Biochemist: How does a binder grip a face of beta strands where aromatic side chains lie beside acidic ones? The target is an extracellular repeat of the HAF family from Kibdelosporangium aridum, and the binder is a nanobody, each numbered sequentially along its chain.

Target: MITGTVQQGSVSYAVRWERNGSITKLDALPGGQSAEGTEINDTGMIVGWSLDAGGESRPVRWAADGSVTDLGVLRGHVWGYAEAVSNNGMAVGRSIGTNVRGVRWSR

Starting nanobody: QVQLVESGGGSVQAGGSLRLSCAASGNASRIKLMGWFRQGPGKEREGVASIILGDGKTYYTDSVKGRFTISQDNAKNTIYLQMNSLKPEDTAMYFCAGHFVPFKGGIYPPLFAYWGRGTQVTVSS

In silico complex, binder last:
Amino acid sequence: MITGTVQQGSVSYAVRWERNGSITKLDALPGGQSAEGTEINDTGMIVGWSLDAGGESRPVRWAADGSVTDLGVLRGHVWGYAEAVSNNGMAVGRSIGTNVRGVRWSR
Amino acid sequence: QVQLVESGGGSVQAGGSLRLSCAASGNASRIKLMGWFRQGPGKEREGVASIILGDGKTYYTDSVKGRFTISQDNAKNTIYLQMNSLKPEDTAMYFCAGHFVPFKGGIYPPLFAYWGRGTQVTVSS
């Protein structure tokens, strides 16, 4: 399985190419206009970022069924993105507010 | 890897104008956010203006609103800063910065991953 991004004008969305050759569109967070998948693991889980309804970048995880979860950021922070995911579903990335911190999210 | 190169700095009398350019190369087609920052003598680096390249939304610090305009050239991975009605307090090293994530409201330095080396702007009274 492979993740990628489809650019359509000013909007981007994440996709997963399935082993059977089909393409699954991965929705942004509710009200979000754009998202990108950054890394996929062997179980089809994808991590990256999505805009939310307010236009803020959030770290997200897409499950194998395509459902999106806002991974959250550190207390007092506003923005983030996920950079990598392990096969057991642990993710790493950045949380951003008054500073920038590396963070980890459990499955 | 992304490389950002500023140009167009120089010296000008108060009330004058300058236009800065920032060219992005390398993996530059993936950049979604670009901005201008400045650092004056003895001061911390501050945000000036930013633009989200996809939708063209812009943000400005209050002290430059109405005087400075950020813009993009969609065909050349280049942004510009048109600086009009320049004041001595605008004297600073001006930096171009970018990121692959389109952070809203992005004139805050921690939101940027890639930085140019800067170009000097000097405004004499």

Structural biologist: The structures and binding effects here are all inferred by computation, not observed. Initially, the binder's CDR3 loop lies across target W49, W79, Y81 and I96, while K32 in CDR1 forms a salt bridge with target E36.

Biochemist: Take F100Y, P102I and G106A, all in CDR3. F100 grazes target W49, P102 rests against it, and G106 has no steady contact. Would you expect these edits to help?

Structural biologist: Yes, they are predicted to help, and this mutant becomes the parent. Y100 packs against target W49 and Y81, with a backbone hydrogen bond to W49. I102 covers target W49 and L51 and makes a backbone hydrogen bond to target S57, while A106 stays free. Binder K104 gains a salt bridge to target E56, and binder Y108 loses its hydrogen bond to target G97. Fuller packing may explain the gain, but no single edit can take the credit.

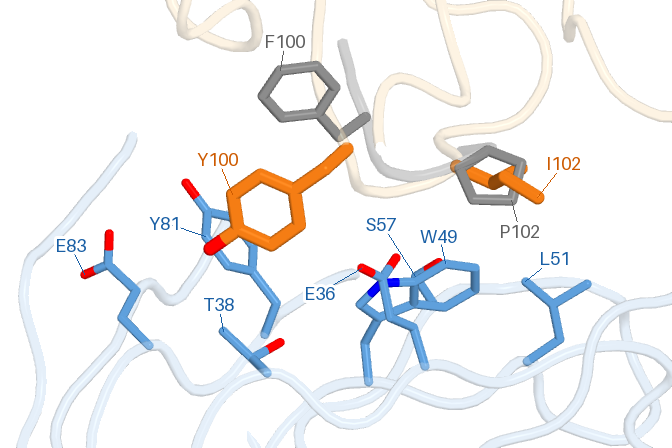
F100Y and P102I near target W49, L51, S57 and Y81, with old side chains gray, new ones orange and target residues blue. Each close-up shows one of several predicted models, with close polar atoms joined by dashes; the text follows the consensus of the predictions, so the two can differ.

Biochemist: How would you describe the impact of Y100T, replacing the tyrosine that lies against target W49 and Y81?

Structural biologist: Strongly negative, most likely. No reliable binding pose emerges. Threonine keeps a hydroxyl but is probably too short to replace the ring's packing.

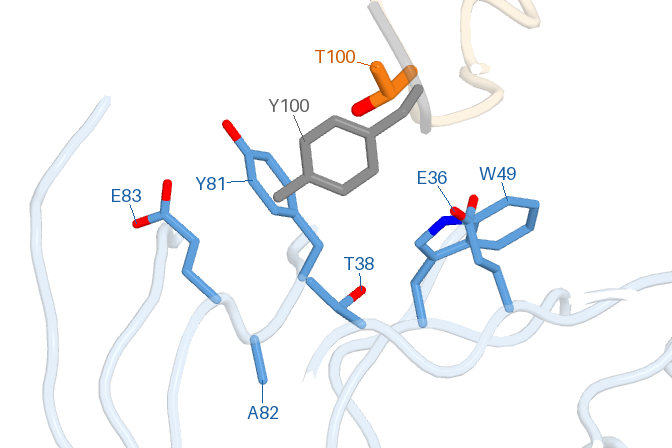
Y100T beside target W49 and Y81.

Biochemist: Next come K32Q, I102R, F103L and Y108T. K32 now only brushes target Q7, E36 and W49. I102 covers target W49 and L51, F103 sits among target S57, W79, Y81 and I96, and Y108 hydrogen-bonds to the target's T98 backbone. How does this mutant compare with the parent?

Structural biologist: It is predicted to bind far worse, with no convincing pose. Putting a charge on a hydrophobic patch or removing aromatic rings could be costly, but the causes are entangled.

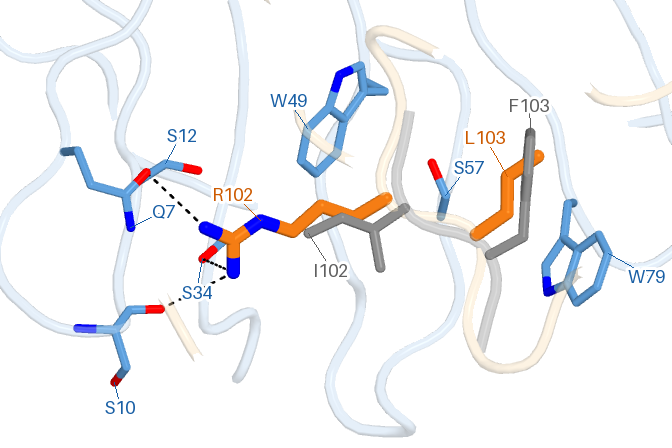
I102R and F103L near target W49, S57 and W79.

Biochemist: Binder K104, in CDR3, has that salt bridge to target E56 and a hydrogen bond to the target's G54 backbone. Is K104Y worth synthesizing for tighter binding?

Structural biologist: Likely yes: predicted binding improves, making this the parent. Y104 gives up both polar interactions and leans on target L51. Exposed salt bridges compete with water, so covering a leucine may be worth more.

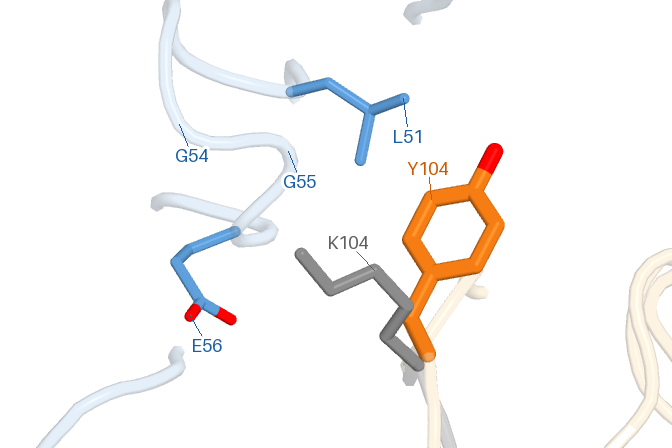
K104Y near target L51, G54 and E56.

Biochemist: Could H99Y boost affinity? That CDR3 histidine both packs against target Y81 and hydrogen-bonds to it.

Structural biologist: No, predicted binding falls sharply, and the model cannot place the binder with confidence. Tyrosine is longer and lacks histidine's ring nitrogens, so it may spoil both the fit and the hydrogen bond.

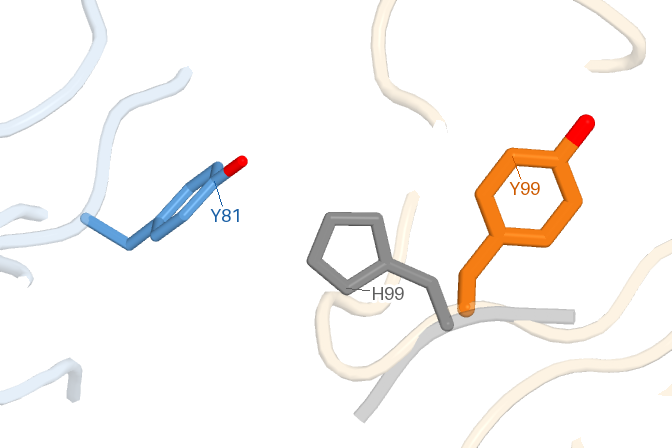
H99Y laid onto the parent's pose beside target Y81.

Biochemist: Would you expect Y100E to help, given that the tyrosine still contacts target W49 and Y81?

Structural biologist: No, it is expected to hinder binding severely, and no dependable pose appears. Glutamate brings negative charge near target E36 and E83, but since neutral threonine also fails, losing the ring may be reason enough.

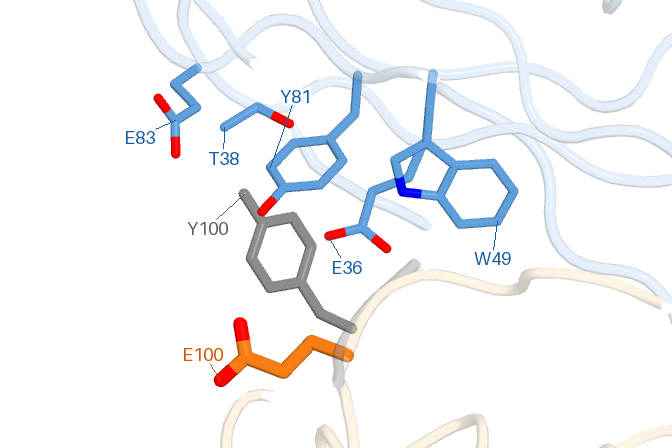
Y100E among target E36, W49, Y81 and E83.

Biochemist: L111, late in CDR3, rests on target W79 and I96. What is the impact of L111I?

Structural biologist: Positive, most likely, and it is carried forward. I111 keeps the same partners, and binder A106 now reaches target W79. Branching closer to the backbone may settle the loop into a better fit.

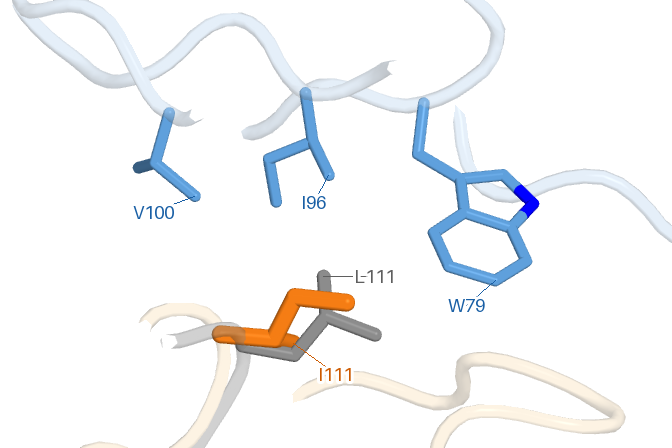
L111I near target W79, I96 and V100.

Biochemist: Consider G54I in CDR2, with Y104F and Y108V. The old residues make only glancing contacts: binder G54 with target S10, Y104 with target L51, G55 and W79, and Y108 with target T98, N99 and V100. How does the mutant compare?

Structural biologist: Its predicted binding is much weaker. I54 packs against target Q7, S10 and V11, but F104 only skims target W79, V108 has no lasting contact, and binder Y100 leaves target W49. The bulk at 54 might shift the binder, though the contacts do not settle the cause.

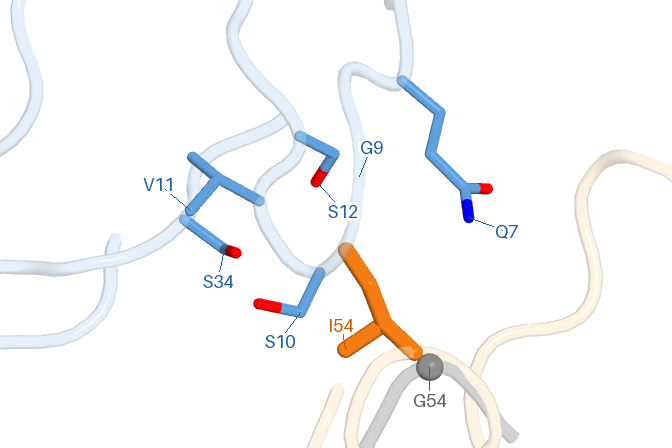
G54I beside target Q7, S10 and V11.

Biochemist: Is I102G worth making? The isoleucine covers target W49 and L51 and has a backbone hydrogen bond to target S57.

Structural biologist: No, it is predicted to bind far worse, and no trustworthy pose is found. Glycine can still form backbone hydrogen bonds, so lost packing and a floppier loop are the likelier causes.

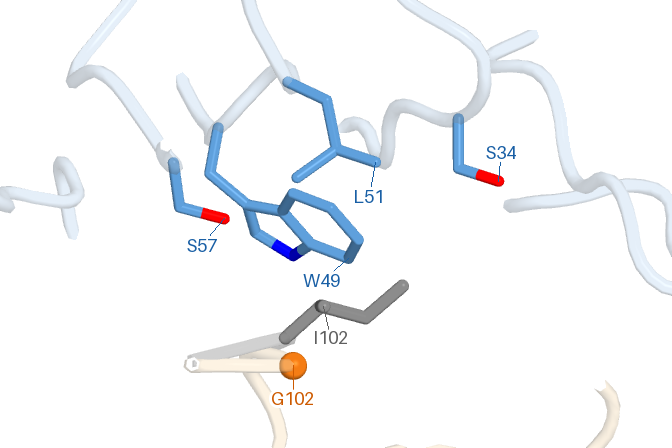
I102G laid onto the parent's pose near target W49, L51 and S57.

Biochemist: Could K32R, G54S, K57S and Y108H together boost binding? K32 pairs with target E36 in this parent, binder G54 grazes target S10, K57 in CDR2 has no steady contact, and Y108 brushes target T98 to V100.

Structural biologist: Yes, they are predicted to, giving a new parent. R32 keeps the salt bridge and S54 nestles against target S10. Binder S57 and H108 make no stable contact, and Y100 loses its packing on target W49. Arginine's broad charged group or serine's modest bulk may help, but neither is isolated.

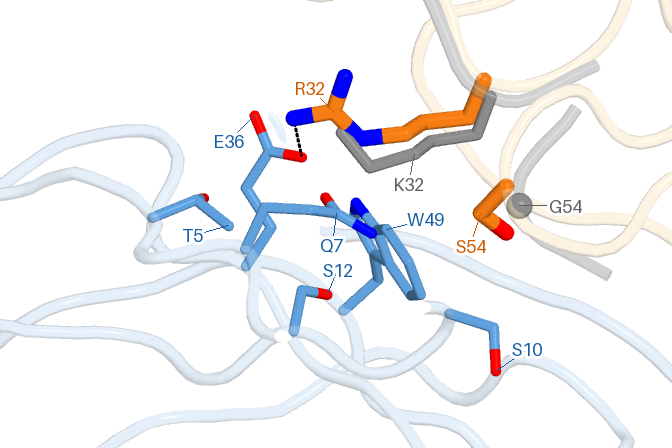
K32R and G54S near target E36 and S10.

Biochemist: Would you expect I102M to improve on isoleucine's hold on target W49, L51 and S57?

Structural biologist: No, it is expected to weaken binding. M102 keeps those contacts and adds target S34, so the contacts do not explain the loss. Flexible methionine may pay more to be held still than branched isoleucine does.

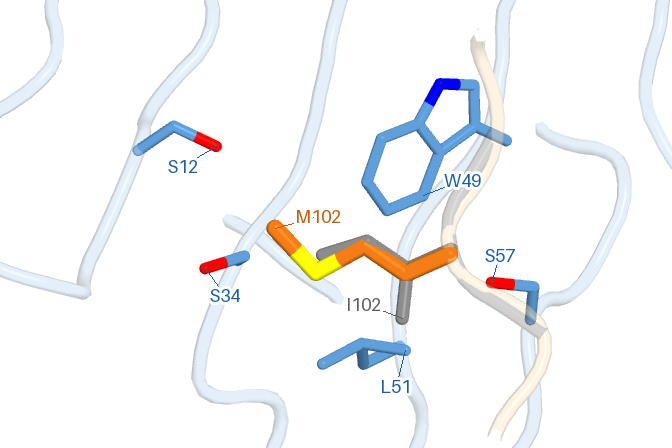
I102M near target S34, W49, L51 and S57.

Biochemist: What is the impact of S54R, F103H, Y104L and P110A? S54 touches target S10, F103 contacts target S57, W79, Y81 and I96, Y104 meets target L51, and P110 in CDR3 lies on target V100.

Structural biologist: Very negative, most likely, with no credible pose. A more polar ring at 103, crowding at 54 or a looser loop without proline could each contribute.

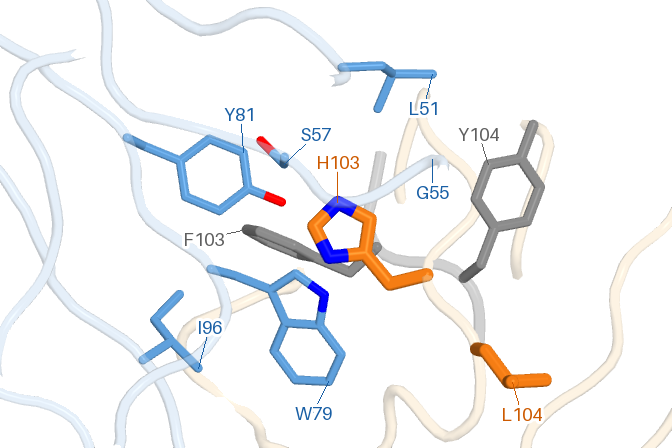
F103H and Y104L near target L51, W79, Y81 and I96.

Biochemist: I111L restores the original leucine where isoleucine contacts target W79 and I96. How does that compare with the parent?

Structural biologist: It is predicted to bind far worse. L111 touches the same residues, but binder A106 loses target W79 and binder S54 loses target S10. With the earlier swap, this suggests that branching at 111 affects how the binder sits beyond that position.

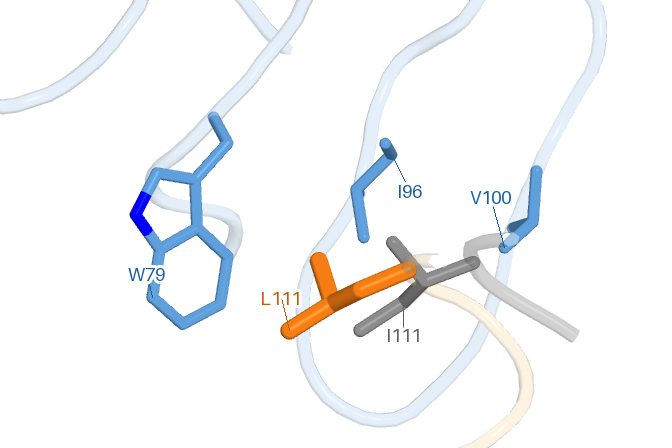
I111L near target W79, I96 and V100.

Biochemist: Is S54H with F103R and I111L worth synthesizing? S54 meets target S10, while F103 and I111 share target W79 and I96, with F103 also on target S57 and Y81.

Structural biologist: No, expected binding is far poorer, and no pose is convincing. I111L is already harmful alone, and arginine among those hydrophobic side chains may add to the damage.

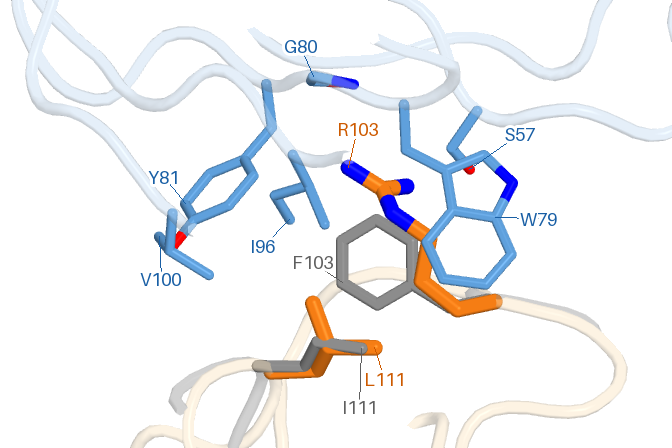
F103R and I111L laid onto the parent's pose near target W79, Y81 and I96.

Biochemist: Could A106K strengthen binding, now that the alanine touches target W79?

Structural biologist: No, it is predicted to reduce binding greatly, leaving no reliable pose. A long, charged side chain probably cannot fit where a methyl group meets the tryptophan.

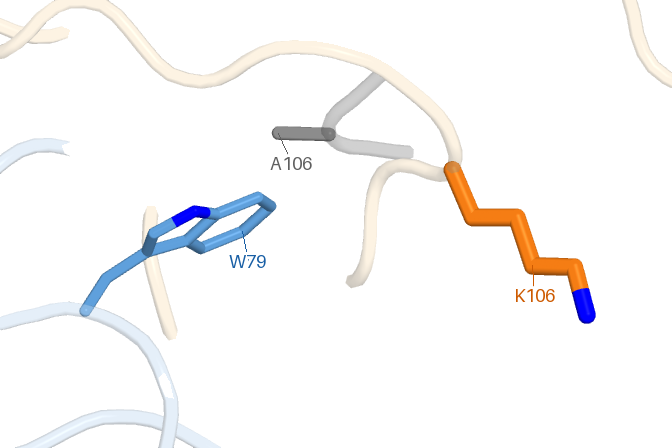
A106K laid onto the parent's pose beside target W79.

Biochemist: Would you expect F103L alone to help, in the space between target S57, W79, Y81 and I96?

Structural biologist: No, modelled binding suffers badly, and the pose becomes uncertain. Leucine is still hydrophobic, so the site seems to need phenylalanine's size and flat ring.

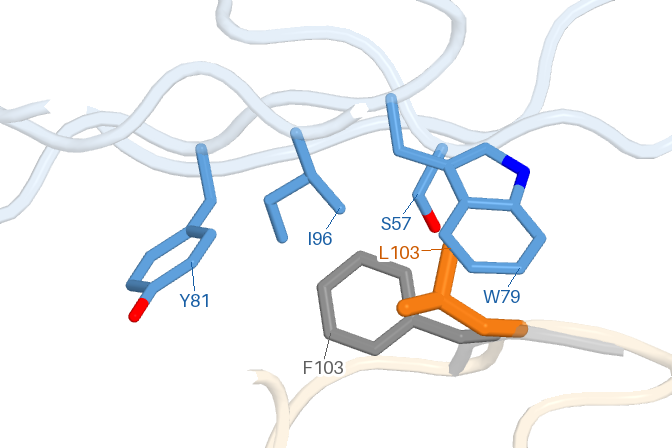
F103L laid onto the parent's pose among target S57, W79, Y81 and I96.

Biochemist: And the impact of V101D? This CDR3 valine packs against target W49 and Y81.

Structural biologist: Strongly negative, most likely, again without a dependable pose. Aspartate is similar in size, but would have to shed water against aromatic rings that offer its charge little in return.

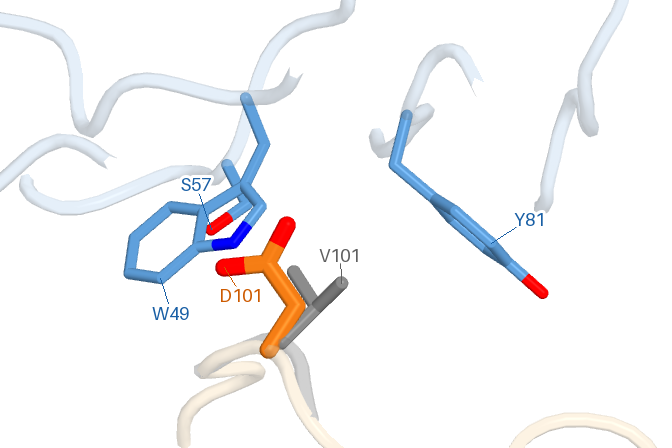
V101D laid onto the parent's pose near target W49 and Y81.

Biochemist: Which design is best overall?

Structural biologist: The parent carrying K32R, G54S, K57S, F100Y, P102I, K104Y, G106A, Y108H and L111I. Its interface is modelled with confidence, and its predicted binding is far better than the starting nanobody's.

Final nanobody: QVQLVESGGGSVQAGGSLRLSCAASGNASRIRLMGWFRQGPGKEREGVASIILSDGSTYYTDSVKGRFTISQDNAKNTIYLQMNSLKPEDTAMYFCAGHYVIFYGAIHPPIFAYWGRGTQVTVSS

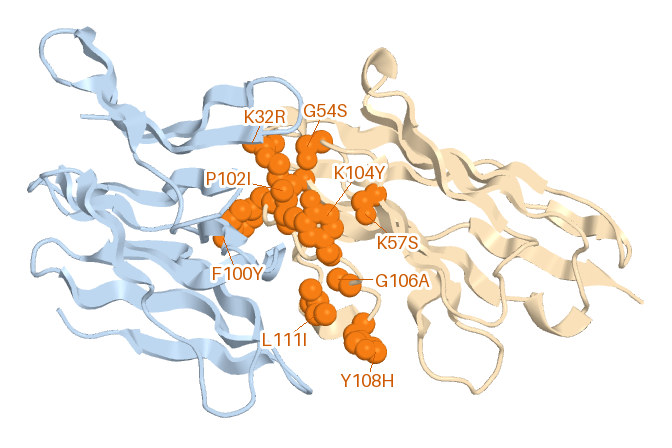
The final complex, with the target pale blue, the binder pale orange and side chains that differ from the start as orange spheres.

Biochemist: So what does this target want from a binder?

Structural biologist: The predictions favor a closely fitted, largely hydrophobic CDR3 over target W49, L51, W79, Y81 and I96. On the binder, that means histidine at 99 to hydrogen-bond with target Y81, aromatic rings at 100 and 103, valine at 101, and isoleucine at 102 and 111. Tyrosine is preferred to lysine at 104, and alanine to lysine at 106. At the edges, R32 pairs with target E36, S54 meets target S10 and P110 covers target V100, though their separate contributions are untested.

They disfavor charge at 100, 101 or 106, smaller side chains at 100, 102 or 103, and tyrosine at 99. Even methionine at 102 or leucine at 111 costs predicted binding, so a hydrophobic side chain here also needs a shape that fits.